Designing a helical minibinder against the ATP synthase epsilon chain

A site made mostly of β-strands and their connecting loops poses a chemical problem: a binder must cover exposed nonpolar side chains without stranding the polar and charged groups among them away from water. Here that site belonged to the ATP synthase epsilon chain from Clostridia, and the binder was a 71-residue protein of three helices. All structures and outcomes came from modelling, so each verdict on binding is a prediction rather than a measurement.

Target sequence: MTKVGVFVNSFNLKIVTLDGIEYEGDALSVVARTTSGDVCILKNHANYVAPIEVGKIKIKETDKEKVGACAGGFISVLNNNVRIVATTFEFSEDIDTDRANKAKIKAEKRLLEDKNSKMAEIKLKKALLRLEVSQKK

Starting binder: QKDDENVKRFIKEFVEIFKSVLDFMSEKALRKMIDFLEDYIDEVDLFGENEEALRKLLRKAEKYLEEKEKQ

Structure prediction before any mutation:
Amino acid sequence: MTKVGVFVNSFNLKIVTLDGIEYEGDALSVVARTTSGDVCILKNHANYVAPIEVGKIKIKETDKEKVGACAGGFISVLNNNVRIVATTFEFSEDIDTDRANKAKIKAEKRLLEDKNSKMAEIKLKKALLRLEVSQKK
Amino acid sequence: QKDDENVKRFIKEFVEIFKSVLDFMSEKALRKMIDFLEDYIDEVDLFGENEEALRKLLRKAEKYLEEKEKQ
């Protein structure tokens, strides 16, 4: 078996936030969380656009996988170019666990004060995601 | 503090992506994009040309949504 099929089966992926370009490279697949569940994008995927929920983004490269925490955004596929624009994005190795724990505690306290706070629920979900993703190493 | 150059790049990428896909976005995706843009503009302290660019995109998305709702 040759590696030609794996090399030919890649697509360009770019992930952008307000902090700059978080990822740019050739990927074999990317998985993101949408409102209807996870979507998996491969080379030659039809043109597609969807909102991304708070969730993991999994990127498969030739010899490794990368996992990041995404706080929401959009994914688009246009002619084999895949772009993600996100509010925030952090790879597992870059997550500040102490900051994520503090954010979790703050959100939990806010929910004790106002059990119906949607902002606190979202912040708790983001903090729990960061903690989960940070442990994938 | 975020770099002004990174903010301009993000806004340019966002605007270019969504201009190219507005025609085939579903009504649900358009509603989500509009909500995202409104929240984003409020959350990020944008001024001048950067804010105007996002508000123009928001207005265009709203027009596309209205057209889809008339169908």

Each step mutated the best binder so far, called the reference. The first reference was the starting design, which could not be placed reliably on the target.

Step 1. The binder received Phe10→Leu/Phe36→Ile, in helices 1 and 2 respectively; without a reliable pose, neither ring had assignable contacts. Predicted affinity decreased, and the pair was dropped. The variant had no dependable pose either, so contacts could not explain the cost of exchanging these rings for smaller aliphatic groups.

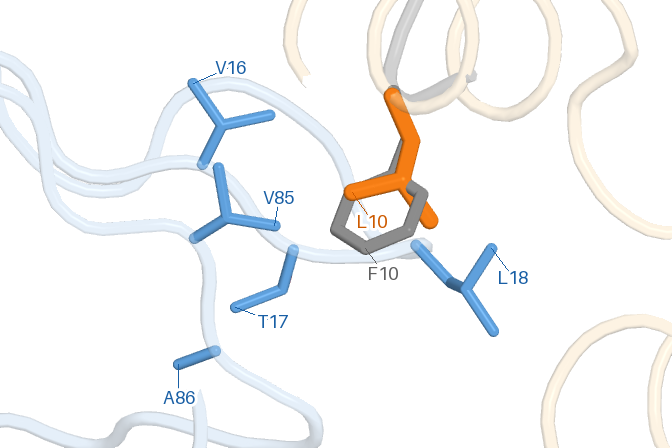
Binder Phe10→Leu, with the old side chain gray, the new one orange, and target residues including Val16, Leu18 and Val85 blue. Throughout, dashed lines are the polar contacts of just the one model drawn; some don't hold up in repeat predictions, and the text doesn't count them.

Step 2. Phe10→Leu/Ile17→Met changed two nonpolar residues in helix 1 of the starting binder, whose partners were still undefined. The mutations were predicted to impair binding and were discarded. Placement remained uncertain. Both steps so far had removed Phe10, hinting that its ring mattered, although it was never changed alone.

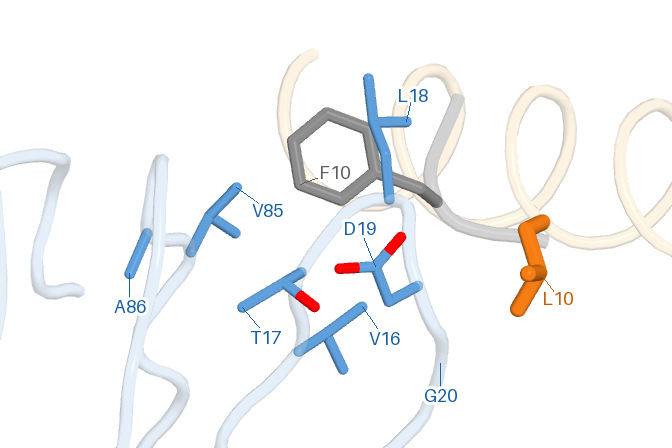
Binder Phe10→Leu near target residues Val16 through Gly20, Val85 and Ala86.

Step 3. Val21→Leu/Phe36→Met lengthened a side chain in helix 1 and made one in helix 2 more flexible, again at positions with no assignable contacts. Predicted affinity increased, and the variant became the reference. A credible pose emerged, with binder Leu21 against target Val49 and Ser76, and binder Met36 against target Phe74. Leucine's reach and methionine's pliability may have helped the helices settle onto the strands, but their contributions could not be separated.

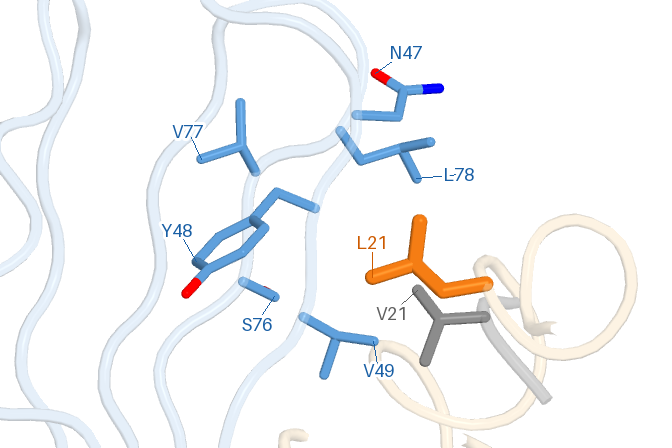
Binder Val21→Leu beside target Val49, Ser76, Leu78 and their neighbours.

Step 4. Glu66→Lys reversed a charge in binder helix 3, where the glutamate had no lasting contact with the target. Predicted affinity was essentially unchanged, so the reference stood. The lysine found no partner either, which probably explained the indifference. Elsewhere, binder Lys28 and Ala29 met target Thr35 and Pro51 respectively, while binder Tyr40 left target Thr87.

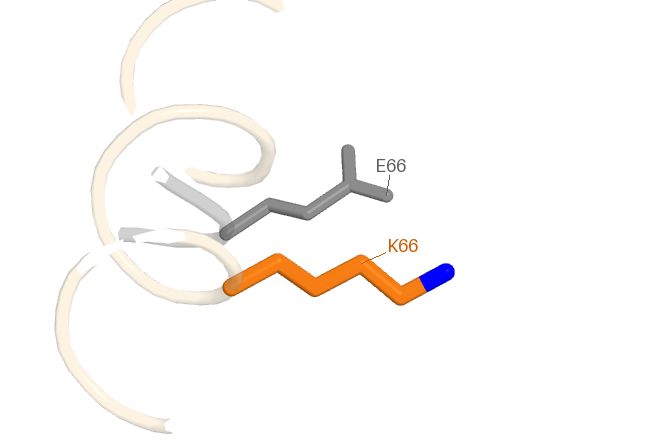
Binder Glu66→Lys, with the old binder laid onto the new pose and no target residue near enough to draw.

Step 5. Met33→Tyr replaced a helix 2 methionine that rested on target Phe74. Predicted affinity increased greatly, and the mutation was kept. Tyr33 lay against the same ring, and binder Ile17 and Lys32 now joined it there, while Ile17 lost target Ser76 and binder Tyr40 lost target Thr87. As the only mutation, the tyrosine earned the credit. Its broad, rigid ring probably suited Phe74 better than a flexible chain did, and may have helped gather neighbouring side chains around it.

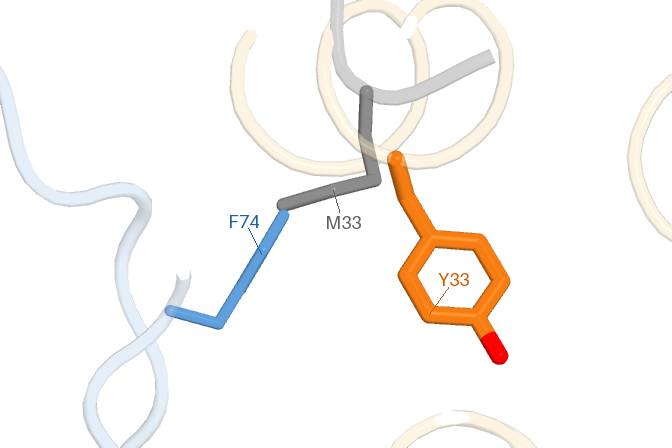
Binder Met33→Tyr beside target Phe74, with the old binder laid onto the new pose.

Step 6. Asn6→Leu altered a residue early in helix 1 that hydrogen-bonded to the backbone of target Asp19 and lay against Asp19 and Gly20. The mutation was predicted to impair binding severely and was rejected. The binder could no longer be placed with confidence. Leucine is close to asparagine in size, but its side chain cannot hydrogen-bond, suggesting that the amide had anchored this end of the helix.

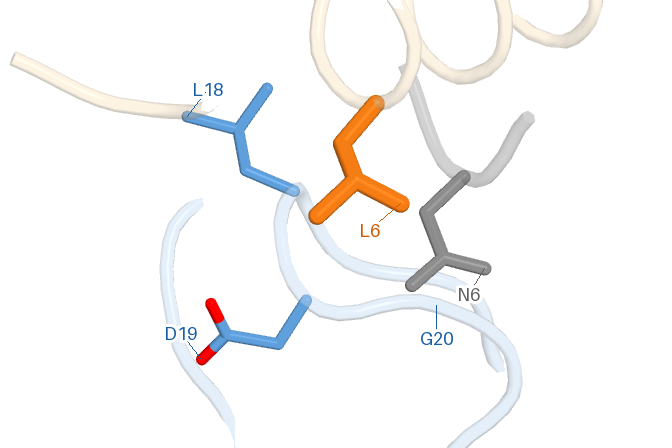
Binder Asn6→Leu next to target Leu18, Asp19 and Gly20.

Step 7. Asn6→Arg/Ala29→Asn changed the same asparagine along with a helix 2 alanine that touched target Pro51. A large decrease in predicted affinity followed, and neither mutation was retained. No reliable pose remained. Arginine can donate hydrogen bonds but may have been too long to use the site at target Asp19. A need for a short polar side chain would fit both replacements of Asn6, though Asn29 could also have contributed here.

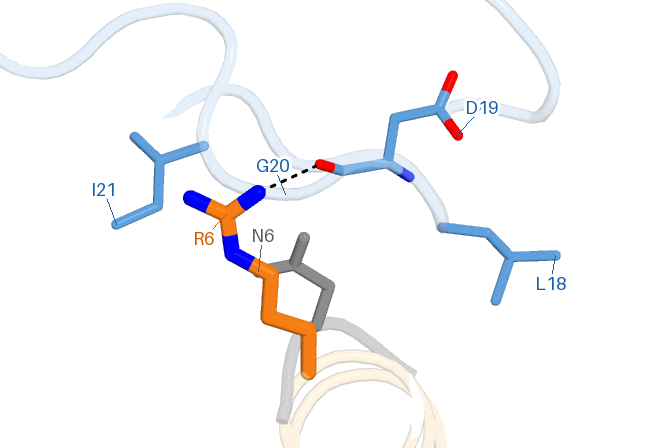
Binder Asn6→Arg alongside target residues Leu18 through Ile21.

Step 8. Val15→Thr/Glu49→Ser put small hydroxyl-bearing residues in helices 1 and 3, where neither original side chain consistently touched the target. The pair was predicted to improve binding and entered the reference. The new residues also stayed off the interface, but binder Arg9 gained contact with target Val16, and binder Leu21 with target Leu78. A subtle shift of the helices was possible; the contacts offered no direct explanation.

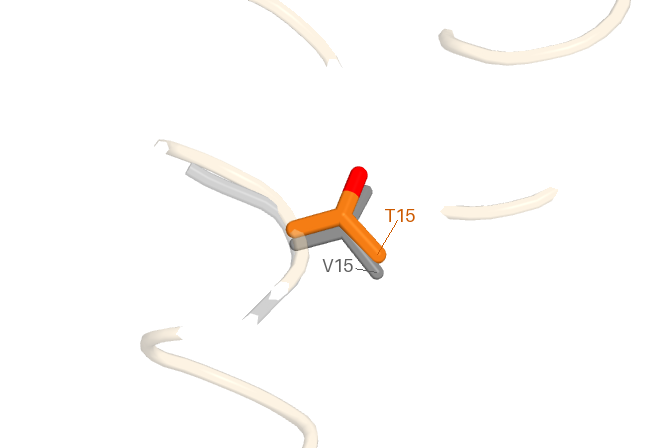
Binder Val15→Thr, with no target residue close enough to appear.

Step 9. In Glu13→Ala/Glu27→Ile, the first glutamate had formed a salt bridge with target Lys14 and leaned on target Val16, whereas the second, in helix 2, had no regular partner. Predicted affinity held about level, and the reference was retained. Ala13 only grazed target Val85, Ile27 made no lasting contact, and binder Ile17 gained packing against Val85. The salt bridge may have been worth little, as is common near solvent, or the new packing may have offset its loss.

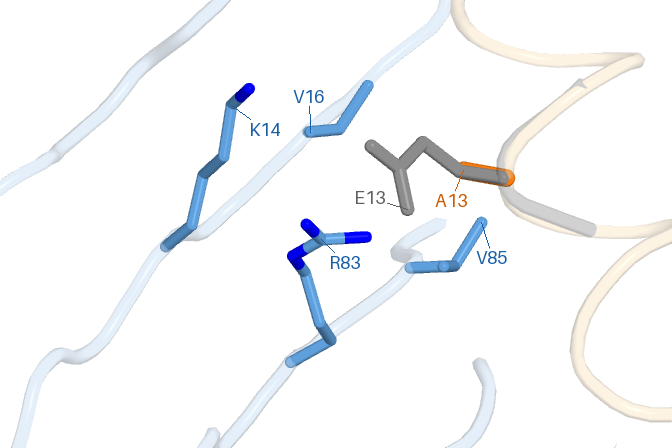
Binder Glu13→Ala among target Lys14, Val16, Arg83 and Val85.

Step 10. Ile17→Tyr/Lys28→Arg enlarged a helix 1 residue that sat against target Phe74 and a helix 2 residue that just brushed target Thr35. Predicted affinity decreased sharply, and the variant was set aside. It had no trustworthy pose. Crowding by a bulky tyrosine in the middle of the interface seemed a likelier cause than the conservative change at the edge, but neither was tested alone.

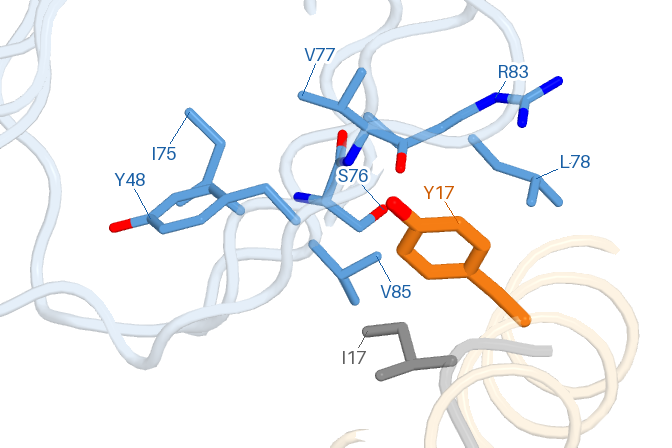
Binder Ile17→Tyr, with the variant laid onto the earlier pose, near target residues including Ser76, Leu78, Arg83 and Val85.

Step 11. Leu21→Gln/Phe24→Met changed the end of helix 1, where the leucine touched target Val49, Ser76 and Leu78, and the phenylalanine touched target Asn47. There was no clear change in predicted binding, and the pair was not adopted. Gln21 still lay against Val49 and Leu78 and hydrogen-bonded to Ser76 and the backbone of target Tyr48 and Val77. Met24 kept Asn47, and binder Ile17 gained target Ser76 and Val85. The new hydrogen bonds perhaps only repaid the cost of taking an amide out of water.

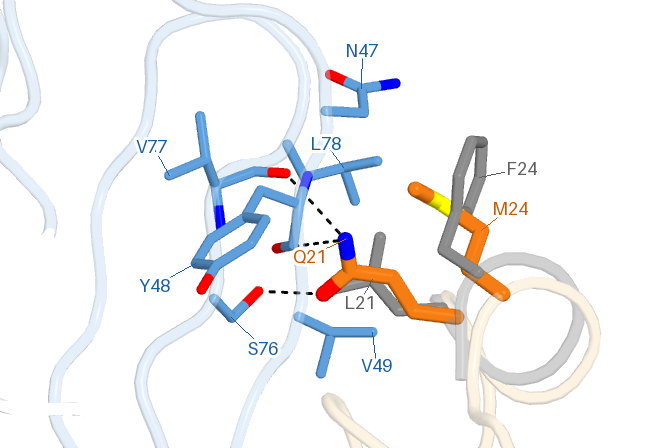
Binder Leu21→Gln/Phe24→Met facing target Asn47 through Val49 and Ser76 through Leu78.

Step 12. Leu22→Lys/Met36→Leu replaced a helix 1 leucine with no persistent target contact and the methionine that covered target Gly73 and Phe74. Predicted affinity increased, and both mutations were carried forward. Leu36 kept the same partners, and Lys22 had none. Binder Ile17 gained target Val85 and binder Glu43 gained target Leu18, while the two contacts acquired in step 8 disappeared. Leucine may have fitted more snugly over the glycine, or lysine may have suited an exposed position; the step did not distinguish these.

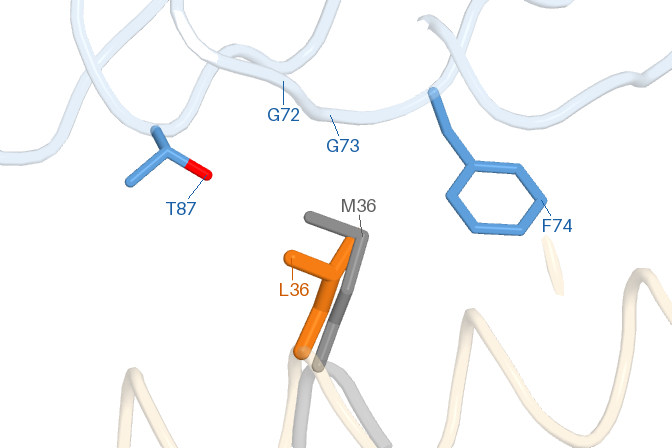
Binder Met36→Leu by target Gly72, Gly73, Phe74 and Thr87.

Step 13. Leu36→His/Tyr40→Gly changed that leucine and a tyrosine one turn along helix 2, which in this reference touched and hydrogen-bonded to target Thr87. The pair was predicted to impair binding and was dropped. His36 contacted target Gly72, Gly73 and Phe74, but Gly40 had no steady partner. Binder Ile17 and Leu21 lost target Phe74 and Ser76 respectively, although binder Arg9 and Phe14 gained target Val16 and Phe74. Plausible costs included the lost hydrogen bond, a polar ring on a nonpolar patch, and glycine's tendency to loosen helices.

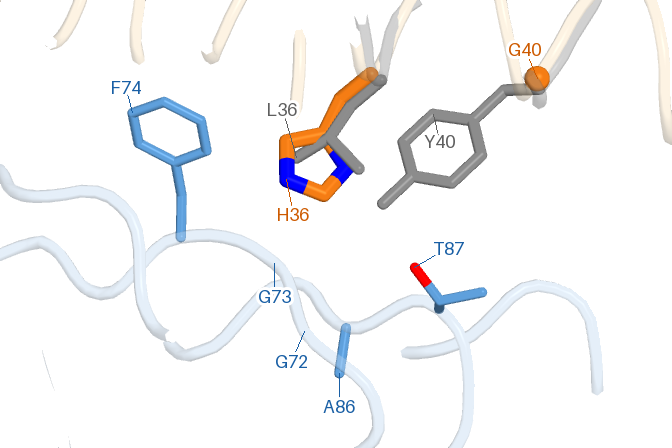
Binder Leu36→His/Tyr40→Gly opposite target Gly72 through Phe74, Ala86 and Thr87.

Step 14. Tyr33→Phe/Leu36→Phe altered two binder residues that met target Phe74, the leucine also touching Gly73. Predicted affinity decreased, leaving the reference in place. Phe33 held on to Phe74, but Phe36 reached only Gly73, and binder Ile17, Met25 and Lys32 all lost Phe74. New contacts from binder Arg9, Ile17 and Tyr40 to target Val16, Ser76 and Leu18, respectively, did not compensate. A ring at position 36 may have pried the cluster apart, consistent with steps 3 and 13, though the missing tyrosine hydroxyl could also have mattered.

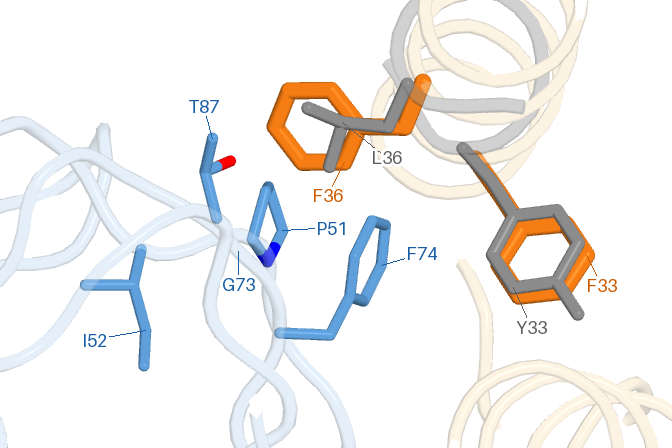
Binder Tyr33→Phe/Leu36→Phe with target residues including Pro51, Gly73 and Phe74.

Step 15. Arg9→Lys/Phe24→Gln changed helix 1 residues that rested on target Ile21 and Asn47 respectively. Predicted binding stayed much the same, and neither mutation was kept. Lys9 only skimmed target Val16 and Ile21, Gln24 maintained the Asn47 contact, and binder Glu13 lost Val16. Since phenylalanine, methionine and glutamine all reached Asn47, position 24 appeared not to need a ring.

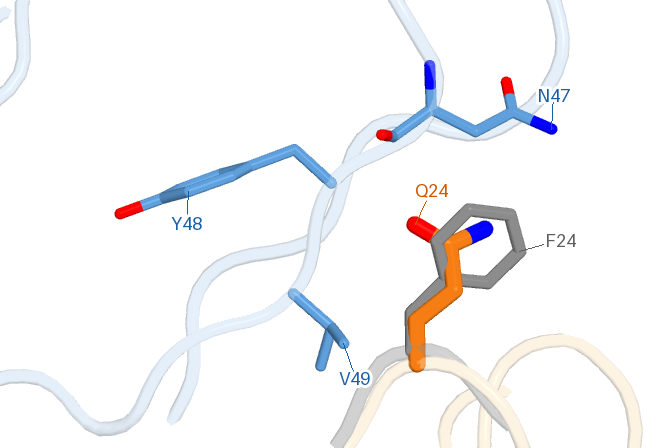
Binder Phe24→Gln near target Asn47, Tyr48 and Val49.

Step 16. Arg9→Glu reversed the charge of the binder residue lying on target Ile21. The predicted effect on binding was negligible, so arginine stayed. Glu9 preserved that contact and added a salt bridge to target Lys14. As in step 9, pairing with this lysine seemed to count for little, perhaps because water competed for both charges.

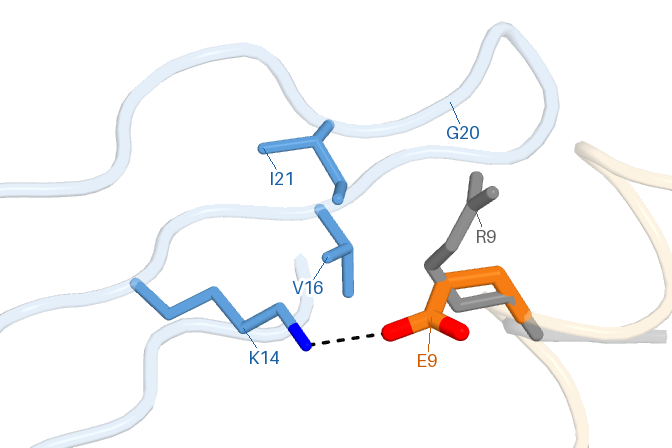
Binder Arg9→Glu beside target Lys14, Val16, Gly20 and Ile21.

Step 17. Phe14→Tyr/Lys28→Gln added a hydroxyl to a helix 1 ring touching target Val85 and neutralised a lysine that by now had no stable target contact. Predicted affinity scarcely moved, and the reference remained. Tyr14 still met Val85, and Gln28 stayed unengaged, suggesting that the ring supplied the contact and the hydroxyl was merely tolerated.

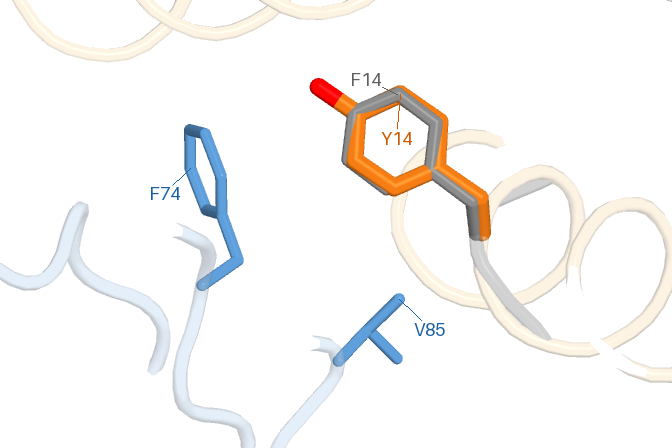
Binder Phe14→Tyr next to target Phe74 and Val85.

The best design overall came from step 12 and differed from the start by Val15→Thr/Val21→Leu/Leu22→Lys/Met33→Tyr/Phe36→Leu/Glu49→Ser. Its predicted affinity was far higher than that of the starting binder, and its interface was modelled with confidence.

Final binder: QKDDENVKRFIKEFTEIFKSLKDFMSEKALRKYIDLLEDYIDEVDLFGSNEEALRKLLRKAEKYLEEKEKQ

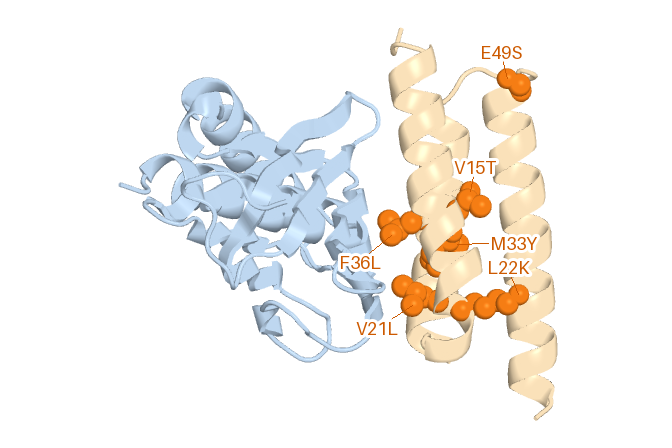
The final complex, with the target pale blue, the binder pale orange, and side chains that differ from the start as orange spheres.

The predictions favored a binder that surrounded target Phe74, using binder Ile17, Met25, Lys32, Tyr33 and Leu36. Tyrosine at 33 had the clearest support, while paired mutations pointed to leucine or methionine at 36. Nearby, binder Tyr40 hydrogen-bonded to target Thr87. Helix 1 extended the nonpolar surface, with Phe10 over target Val16 through Leu18, and Phe10, Phe14 and Ile17 around target Val85. Binder position 21 accepted leucine or glutamine against target Val49 and Ser76.

The polar contact that the predictions most favored was from binder Asn6 to the backbone of target Asp19. Salt bridges joined binder Lys2 to target Asp19 and binder Glu13 to target Lys14 and Arg83, but adding or removing a bridge to Lys14 made little predicted difference, and binder positions 9, 24 and 66 were tolerant. The predictions argued most directly against replacing Asn6. From paired mutations only, they also argued against shrinking Phe10, stripping the side chain from Tyr40, and placing rings at binder positions 17 or 36.